The site on this target, a DUF402 domain-containing protein from Streptomycetaceae, posed a mixed chemical problem. Aromatic and aliphatic side chains lay close to acidic and basic ones, so a nanobody had to cover nonpolar surface while accommodating the charges around it. All structures and binding outcomes described here were predicted computationally, not measured.

Target sequence: MLKAGRQKVRYAAAVLHDDGVRIGVTAPWALPRVRDFGFVRFEPGDVFTEHYWRDRWYAVKEVRGPGGRLKGWYCDITRPAVVTDDGVCVEDLDLDLWRSADGGTVLRLDEDEFARSGLAVRDPEAAGRALGALEELEALARGGGFSALLAG

Starting nanobody: QVQLVESGGGLVQAGGSLRLSCAASRRLSSFYEVAWFRQAPGKEREFVAKINWANGVKTYGDSVKGRFTISRDNAEYLVYLQMDSLKPEDTAVYYCAAEREKILGAGLEPDTYWGQGTQVTVSS

Predicted starting complex, target first:
Amino acid sequence: MLKAGRQKVRYAAAVLHDDGVRIGVTAPWALPRVRDFGFVRFEPGDVFTEHYWRDRWYAVKEVRGPGGRLKGWYCDITRPAVVTDDGVCVEDLDLDLWRSADGGTVLRLDEDEFARSGLAVRDPEAAGRALGALEELEALARGGGFSALLAG
Amino acid sequence: QVQLVESGGGLVQAGGSLRLSCAASRRLSSFYEVAWFRQAPGKEREFVAKINWANGVKTYGDSVKGRFTISRDNAEYLVYLQMDSLKPEDTAVYYCAAEREKILGAGLEPDTYWGQGTQVTVSS
Repeated sequence: MLKAGRQKVRYAAAVLHDDGVRIGVTAPWALPRVRDFGFVRFEPGDVFTEHYWRDRWYAVKEVRGPGGRLKGWYCDITRPAVVTDDGVCVEDLDLDLWRSADGGTVLRLDEDEFARSGLAVRDPEAAGRALGALEELEALARGGGFSALLAG
Repeated sequence: QVQLVESGGGLVQAGGSLRLSCAASRRLSSFYEVAWFRQAPGKEREFVAKINWANGVKTYGDSVKGRFTISRDNAEYLVYLQMDSLKPEDTAVYYCAAEREKILGAGLEPDTYWGQGTQVTVSS
């Protein structure tokens, strides 16, 4: 994961599938401790199934707890993924969305970080794509469209 | 970037009280934990208290439990440390720290921001 052209985070993941457009990977929660964000708690034993698109401005990450119970979907607004022999690389654009497993909670996250990033001045076309991608994700989240989006 | 400025330190008699403040340069989000640390001369930095911004859960170091209270303001720019029943061993520079941990896939992007510190001196 990159931010402003710099590597911010890197972790190992196993490839589940790749159809040339969407690549799906799986990785365990990286930390040995619980982290409570209020809207969700992540804990050791949680597993992320992460979906990246070479042609969409977002990633969708399905989070399951120990025993396979779905916690929800954590979505990042990104530039389209670049996939190489070394892995999946995305540039994070600060906007995020959470959808709880039952759909009762849909949250837009970090909008103030996006505003402070300067992207709207530096690259207004990318900022427009990012905001449009967030609207698309929110519509999918509220309409229960993640299952269809992730089918295949 | 978050800038933090501590205030409220000073000289106080043993048994007295002080309230420290930590002003953040902007409103903090649910990705933050805010903590107080202290460092006495010749000693290692010691954890004092923290508050999880998402759920309000507070944690205290053993040496201050029951005497110190961490809190935050309604506008979410200020963190307070109420220090009661002060002892000479509480003498230290007190530092405010904010740790932001953003979810980036199965990992976190941690950033920690420190204030400059404020001196607390407890006389016997």

Residues are numbered sequentially along each chain, without an antibody numbering scheme. In the starting model, the binder's CDR3 made most of the nonpolar contacts, CDR2 hydrogen-bonded to target D36, and binder R26, R100 and K102 paired with target acids.

The first candidate, A54M in CDR2, was predicted to destabilize the complex. Binder A54 had rested against target F37, and the methionine variant could not be placed reliably. The longer side chain may have lacked room there.

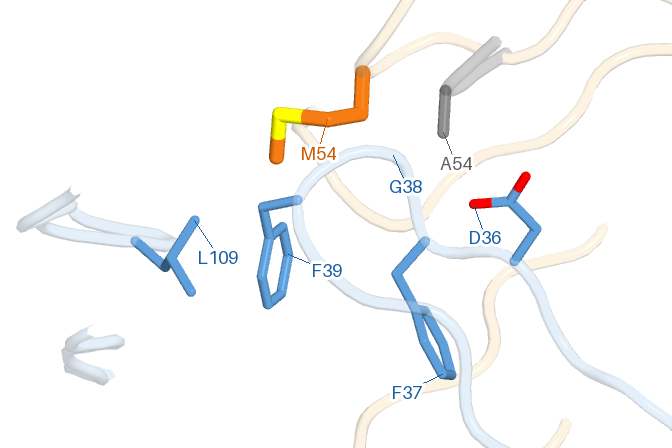
The A54M swap near target D36, F37 and G38, with the old side chain in gray, the new one in orange and target residues in blue. The close-ups each come from a single predicted structure, whose polar contacts are dashed; only those that persist from model to model count as bonds in the text.

Combining I103T and L104Y in CDR3 had a negative predicted effect. Binder I103 had nestled against target F37, F42 and Y74, and binder L104 against target M1, V9 and D92. The new pose was uncertain. Either a smaller, polar threonine or a bulkier tyrosine could have disturbed this packing.

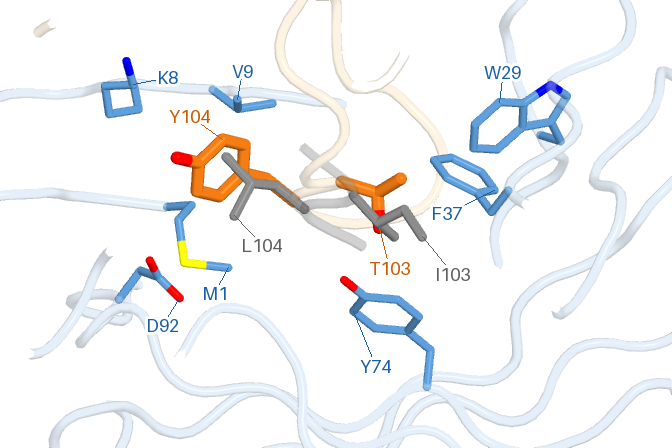
I103T and L104Y with target M1, V9, F37, Y74 and D92.

N52Y in CDR2 left the prediction essentially unchanged. The asparagine's hydrogen bond to the backbone of target D36 gave way to a tyrosine that only grazed target R35. Binder E33 gained a salt bridge to R35 while binder K102 lost one to target D94, so gains and losses may have cancelled. The starting design was retained.

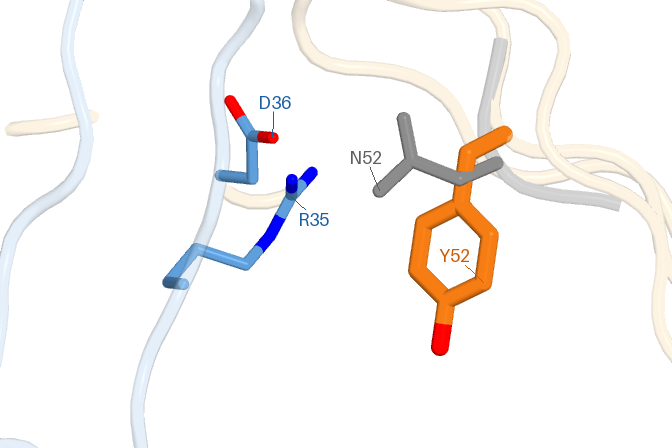
N52Y beside target R35 and D36.

The candidate carrying N52S and I103E came out behind in the prediction. Its pose was too uncertain to assign contacts. Glutamate would bring a charge among the target rings that isoleucine had touched, a plausible penalty, although its effect could not be separated from that of the serine.

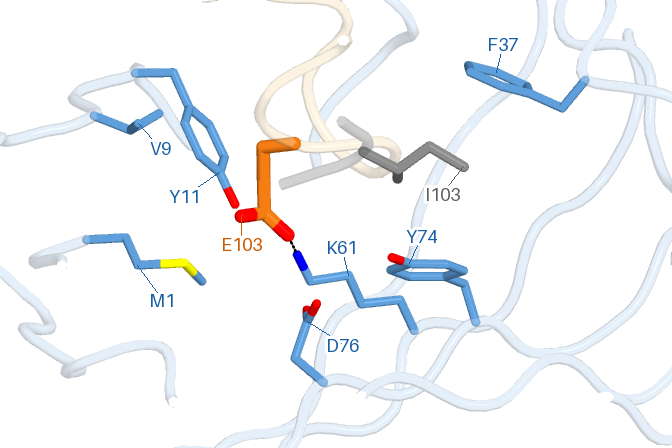
I103E with target F37, K61, Y74 and D76.

E101Y and G107Y, both in CDR3, were together predicted to stabilize the complex greatly. Binder E101 had formed salt bridges with target R33 and R35, whereas tyrosine hydrogen-bonded to R35 and lay against both R35 and target F37. At binder position 107, a glycine that had only skimmed the surface became a ring contacting target V9 and Y11. In CDR1, binder Y32 engaged target R35 and D36 as binder F31 lost its contacts with target R35, F37 and D110. Greater burial of nonpolar surface probably helped, but neither swap could be credited alone. This became the best design so far.

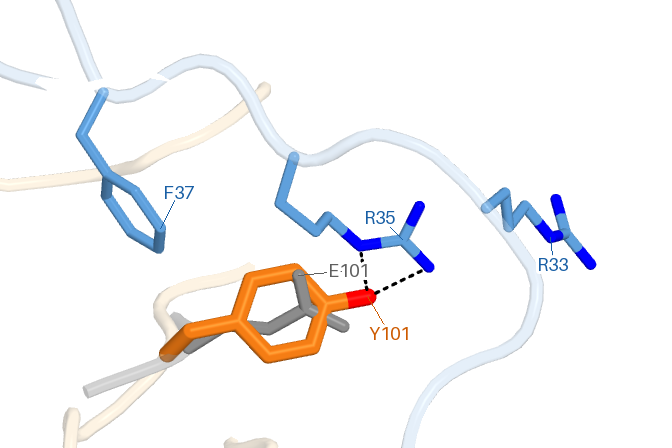
E101Y beside target R33, R35 and F37.

Adding A54H and L108Y was computed to be strongly unfavorable. Binder A54 had touched target F37, and binder L108 had fitted among target W29, L31, R35 and F37. No dependable pose emerged. Both swaps added bulk near the same phenylalanine, which suggested crowding.

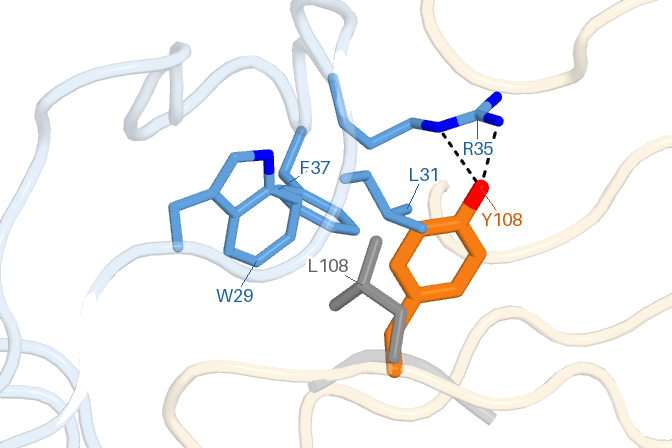
L108Y among target W29, L31, R35 and F37.

The predicted effect of G105R in CDR3 was negative. The glycine had lightly brushed target Y11, W29, F48, E50 and K61. Arginine leaned on Y11 but brought its positive charge near K61. The pose shifted, and hydrogen bonds from binder Y32 to target D36 and from binder Y101 to target R35 disappeared. Both size and charge repulsion may have contributed.

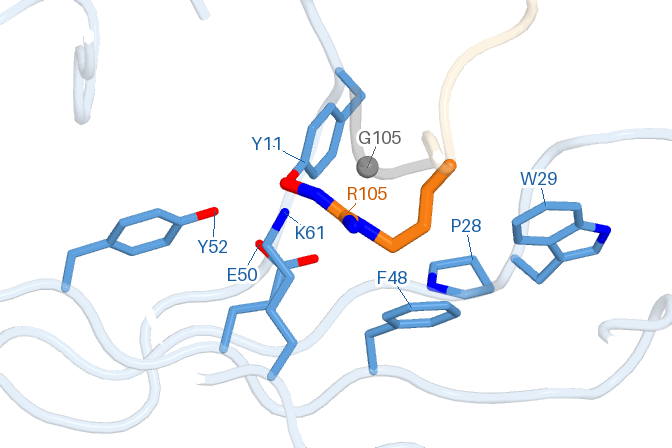
G105R near target Y11, W29, E50 and K61, with the old binder laid onto the new pose.

Y101F came out ahead in the prediction. Removing the hydroxyl eliminated the hydrogen bond to target R35, while the ring stayed against R35 and target F37. That bond was apparently dispensable, perhaps because it did not repay the cost of taking the hydroxyl out of water. The swap was carried forward.

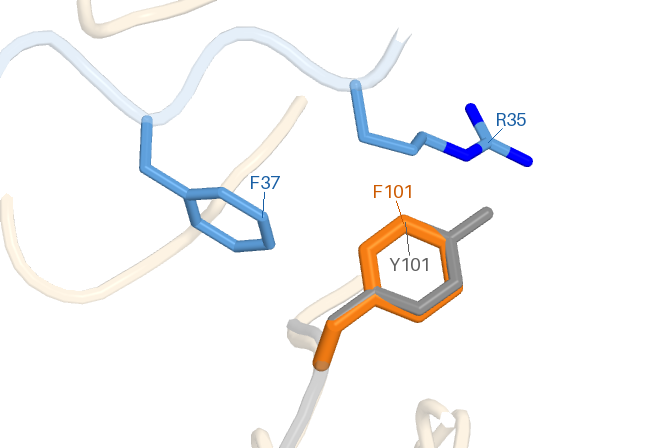
Y101F against target R35 and F37.

Y32W with G105D was predicted to destabilize the complex severely. Binder Y32 had contacted target R35, D36 and F37, but tryptophan found no lasting partner. The aspartate formed a salt bridge with target R6 in a shifted pose, and neighboring binder L104 lost its contact with target V9 and its backbone hydrogen bonds to target Y11 and K61. Both replacements of G105 had thus coincided with a displaced binder, suggesting little room for a side chain, though the tryptophan may have contributed here.

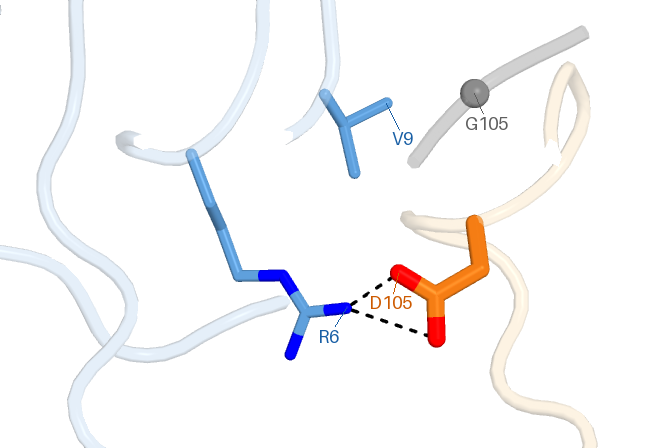
G105D with target R6 and V9, with the old binder laid onto the new pose.

S30N in CDR1 was computed to be unfavorable. The serine had made only a glancing contact with target D112, and asparagine gained a hydrogen bond to target D110. However, binder R26 lost its salt bridge to target E113 and its contact with target R116, and binder R100 no longer lay against E113. In this design, those losses appeared to outweigh the new bond.

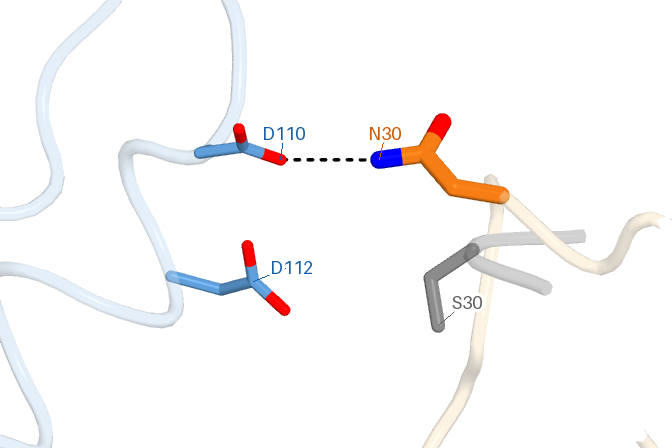
S30N near target D110 and D112.

On its own, L108Y came out far behind in the prediction. Tyrosine still touched target W29 and L31 and hydrogen-bonded to target R35, but it lacked leucine's contact with target F37. Binder L104 also lost its backbone bond to target K61, and binder E109 left target V9. The large, flat ring probably fitted poorly enough to disturb the rest of CDR3.

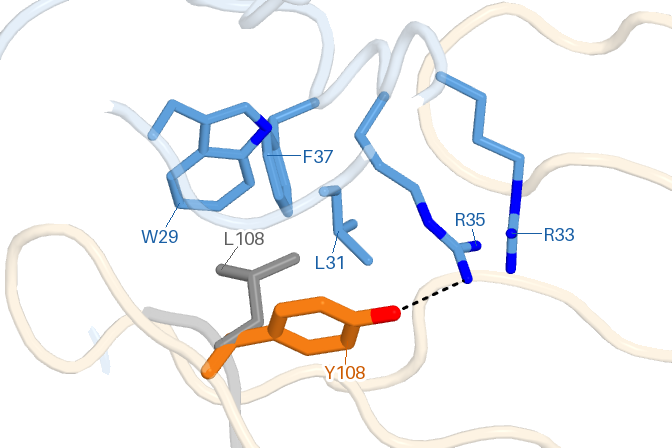
L108Y with target W29, L31, R35 and F37.

N55G in CDR2 had a strongly negative predicted effect. The asparagine had hydrogen-bonded to target D36, while glycine made no persistent contact. Losing an amide suited to that carboxylate was the simplest explanation, although added loop flexibility may also have mattered.

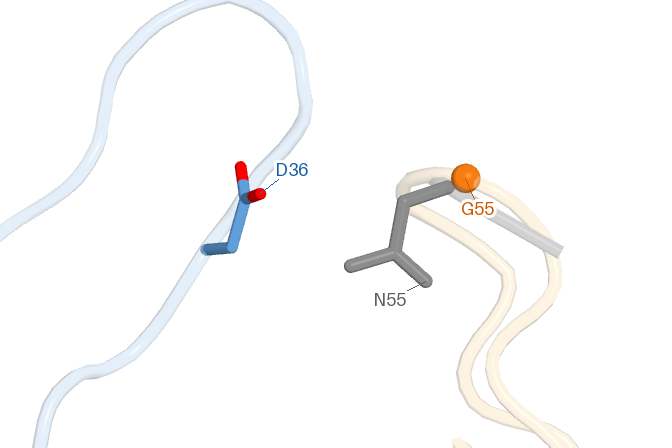
N55G beside target D36.

L108F was computed to be highly unfavorable. Of leucine's target partners W29, L31, R35 and F37, phenylalanine kept only L31, and binder E109 again left target V9. New contacts from binder A106 and Y107 did not compensate. Since the ring fared badly with or without a hydroxyl, shape seemed more important than polarity at this position.

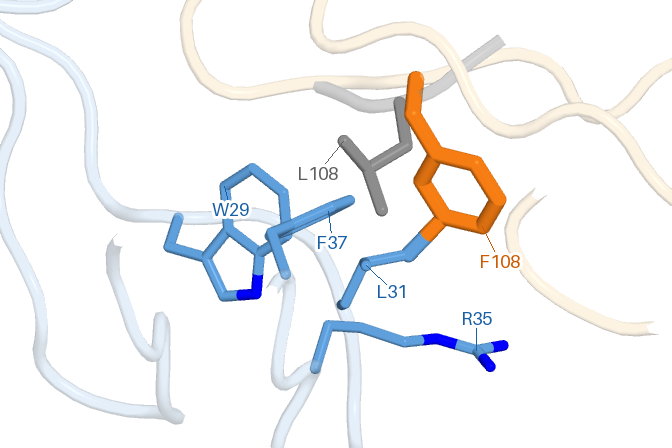
L108F among target W29, L31, R35 and F37.

A54G together with P110A in CDR3 was predicted to stabilize the complex. Glycine only brushed target F37 and G38, and binder position 110 had no steady target contact before or after. Elsewhere, binder A106 gained contact with target Y11, and binder Y107 with target A30 and L31. Removing a methyl group or the proline's backbone constraint may have let the loops settle more closely. Both swaps entered the best design so far.

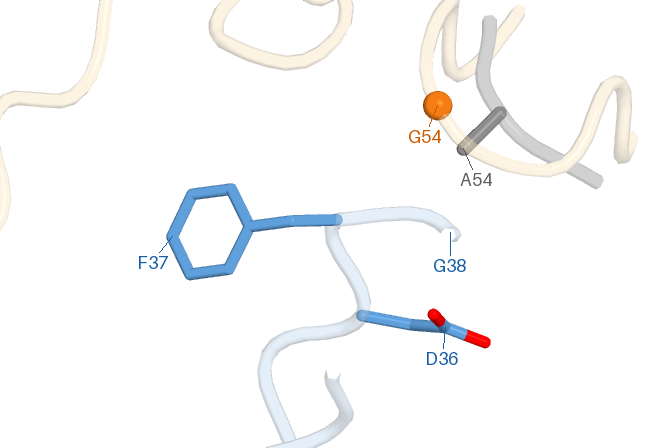
A54G next to target D36, F37 and G38.

Pairing S30N with V57I in CDR2 made no appreciable difference to the prediction. This time the serine had been grazing target F37 and F39, and asparagine bonded to the F37 backbone and rested against F39. Binder position 57 stayed clear of the target. The added contacts brought no evident benefit, and the swaps were not kept.

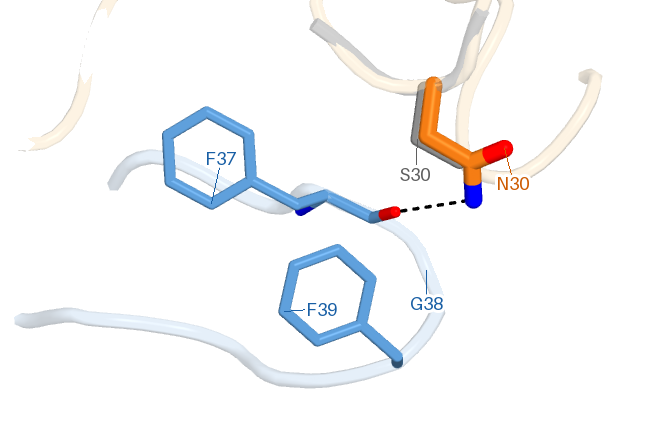
S30N near target F37, G38 and F39.

The candidate with F31L and F101S came out about level in the prediction. Binder F31 had by then been lying against target F37, F39, L109 and D110, and leucine held none of these contacts. Serine replaced the ring's packing at position 101 with a hydrogen bond to target R35. Binder S29 and S30 gained hydrogen bonds to target E113 and D110, respectively, which may have offset the lost rings and the lost salt bridges of binder R26 and E33. Neither swap was adopted.

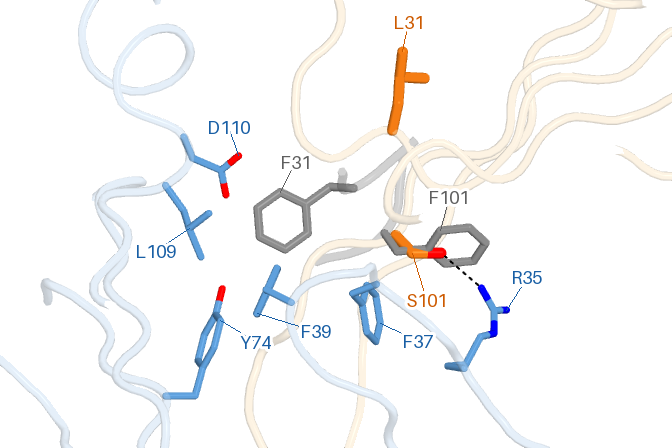
F31L and F101S with target R35, F37, F39, L109 and D110.

When F31L was combined with A106Y in CDR3, the predicted effect was strongly negative. Leucine here retained contact with target F37 and F39. Binder A106 had sat against target Y11, A27 and F48, with its backbone bonded to target A30 and E50. Tyrosine kept Y11 and A30 but lost A27, F48 and E50, and binder L104 lost its backbone bond to Y11. Because F31L had been tolerated in the previous pairing, an oversized residue at 106 was the likelier cause.

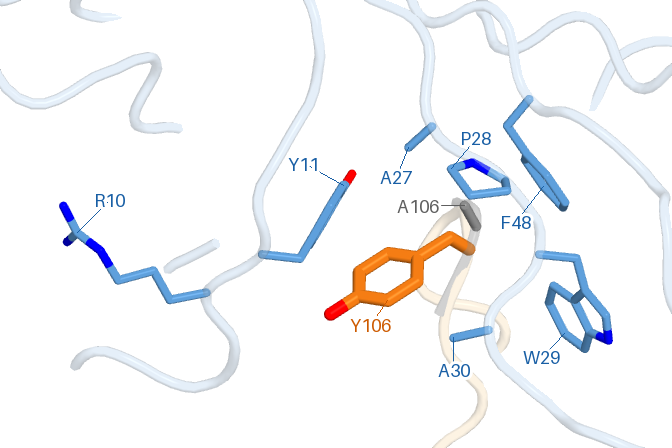
A106Y among target Y11, A27, A30 and F48.

N52D with A106S was predicted to destabilize the complex markedly. Aspartate exchanged the hydrogen bond to the target D36 backbone for a salt bridge with target R35. Serine preserved most of alanine's contacts and bonded to the backbone of target P28, but lost target Y11. Binder L104 also lost its backbone bond to Y11, and binder F101 separated from target F37. A hydroxyl in a snug nonpolar recess, or a new acid near D36, could have been responsible.

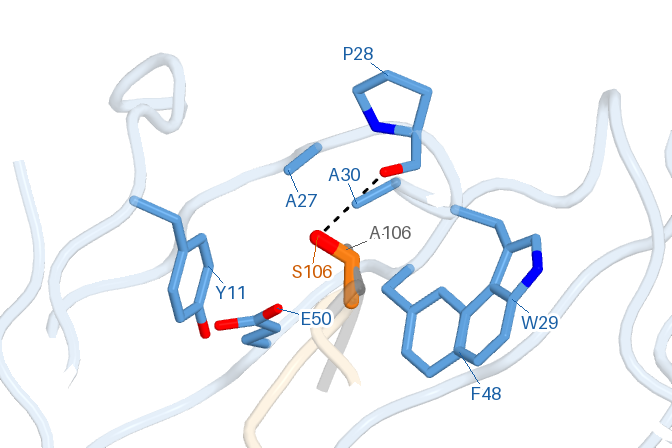
A106S with target Y11, A27, P28, F48 and E50.

The best design overall carried A54G, E101F, G107Y and P110A. It came out far ahead of the starting nanobody in the prediction, and its interface was modelled with confidence.

Final nanobody: QVQLVESGGGLVQAGGSLRLSCAASRRLSSFYEVAWFRQAPGKEREFVAKINWGNGVKTYGDSVKGRFTISRDNAEYLVYLQMDSLKPEDTAVYYCAAERFKILGAYLEADTYWGQGTQVTVSS

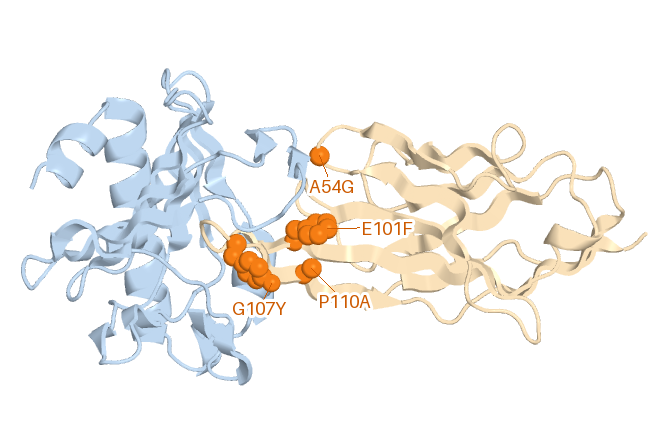
The final complex, with the target in pale blue, the binder in pale orange and the side chains that differ from the start as orange spheres.

For this target, the predictions favored a closely fitted, largely nonpolar CDR3. The best design placed F101 against target R35 and F37, I103 against target F37, F42 and Y74, L104 against target V9, and Y107 across target V9, Y11, A30 and L31. Phenylalanine was preferred to tyrosine at 101, although serine was tolerated alongside F31L. Leucine was clearly preferred to either ring tried at 108. Small residues at binder positions 54, 105 and 106 accompanied the best predictions, with the backbones of binder L104 and A106 bonded to target Y11, K61, A30 and E50.

Around this core, the predictions favored keeping the amide of binder N55 on target D36, whereas binder N52 tolerated a tyrosine. Binder R26, R100 and K102 met the target's acidic D112, E113, D110 and D92, though none was varied directly. The predictions argued against bulk at 54, 105 or 106, rings at 108 and, less certainly because those swaps came in pairs, polar residues at 103 or 106. An added hydrogen bond or salt bridge was not enough to improve the predicted binding when it came at the expense of the surrounding fit.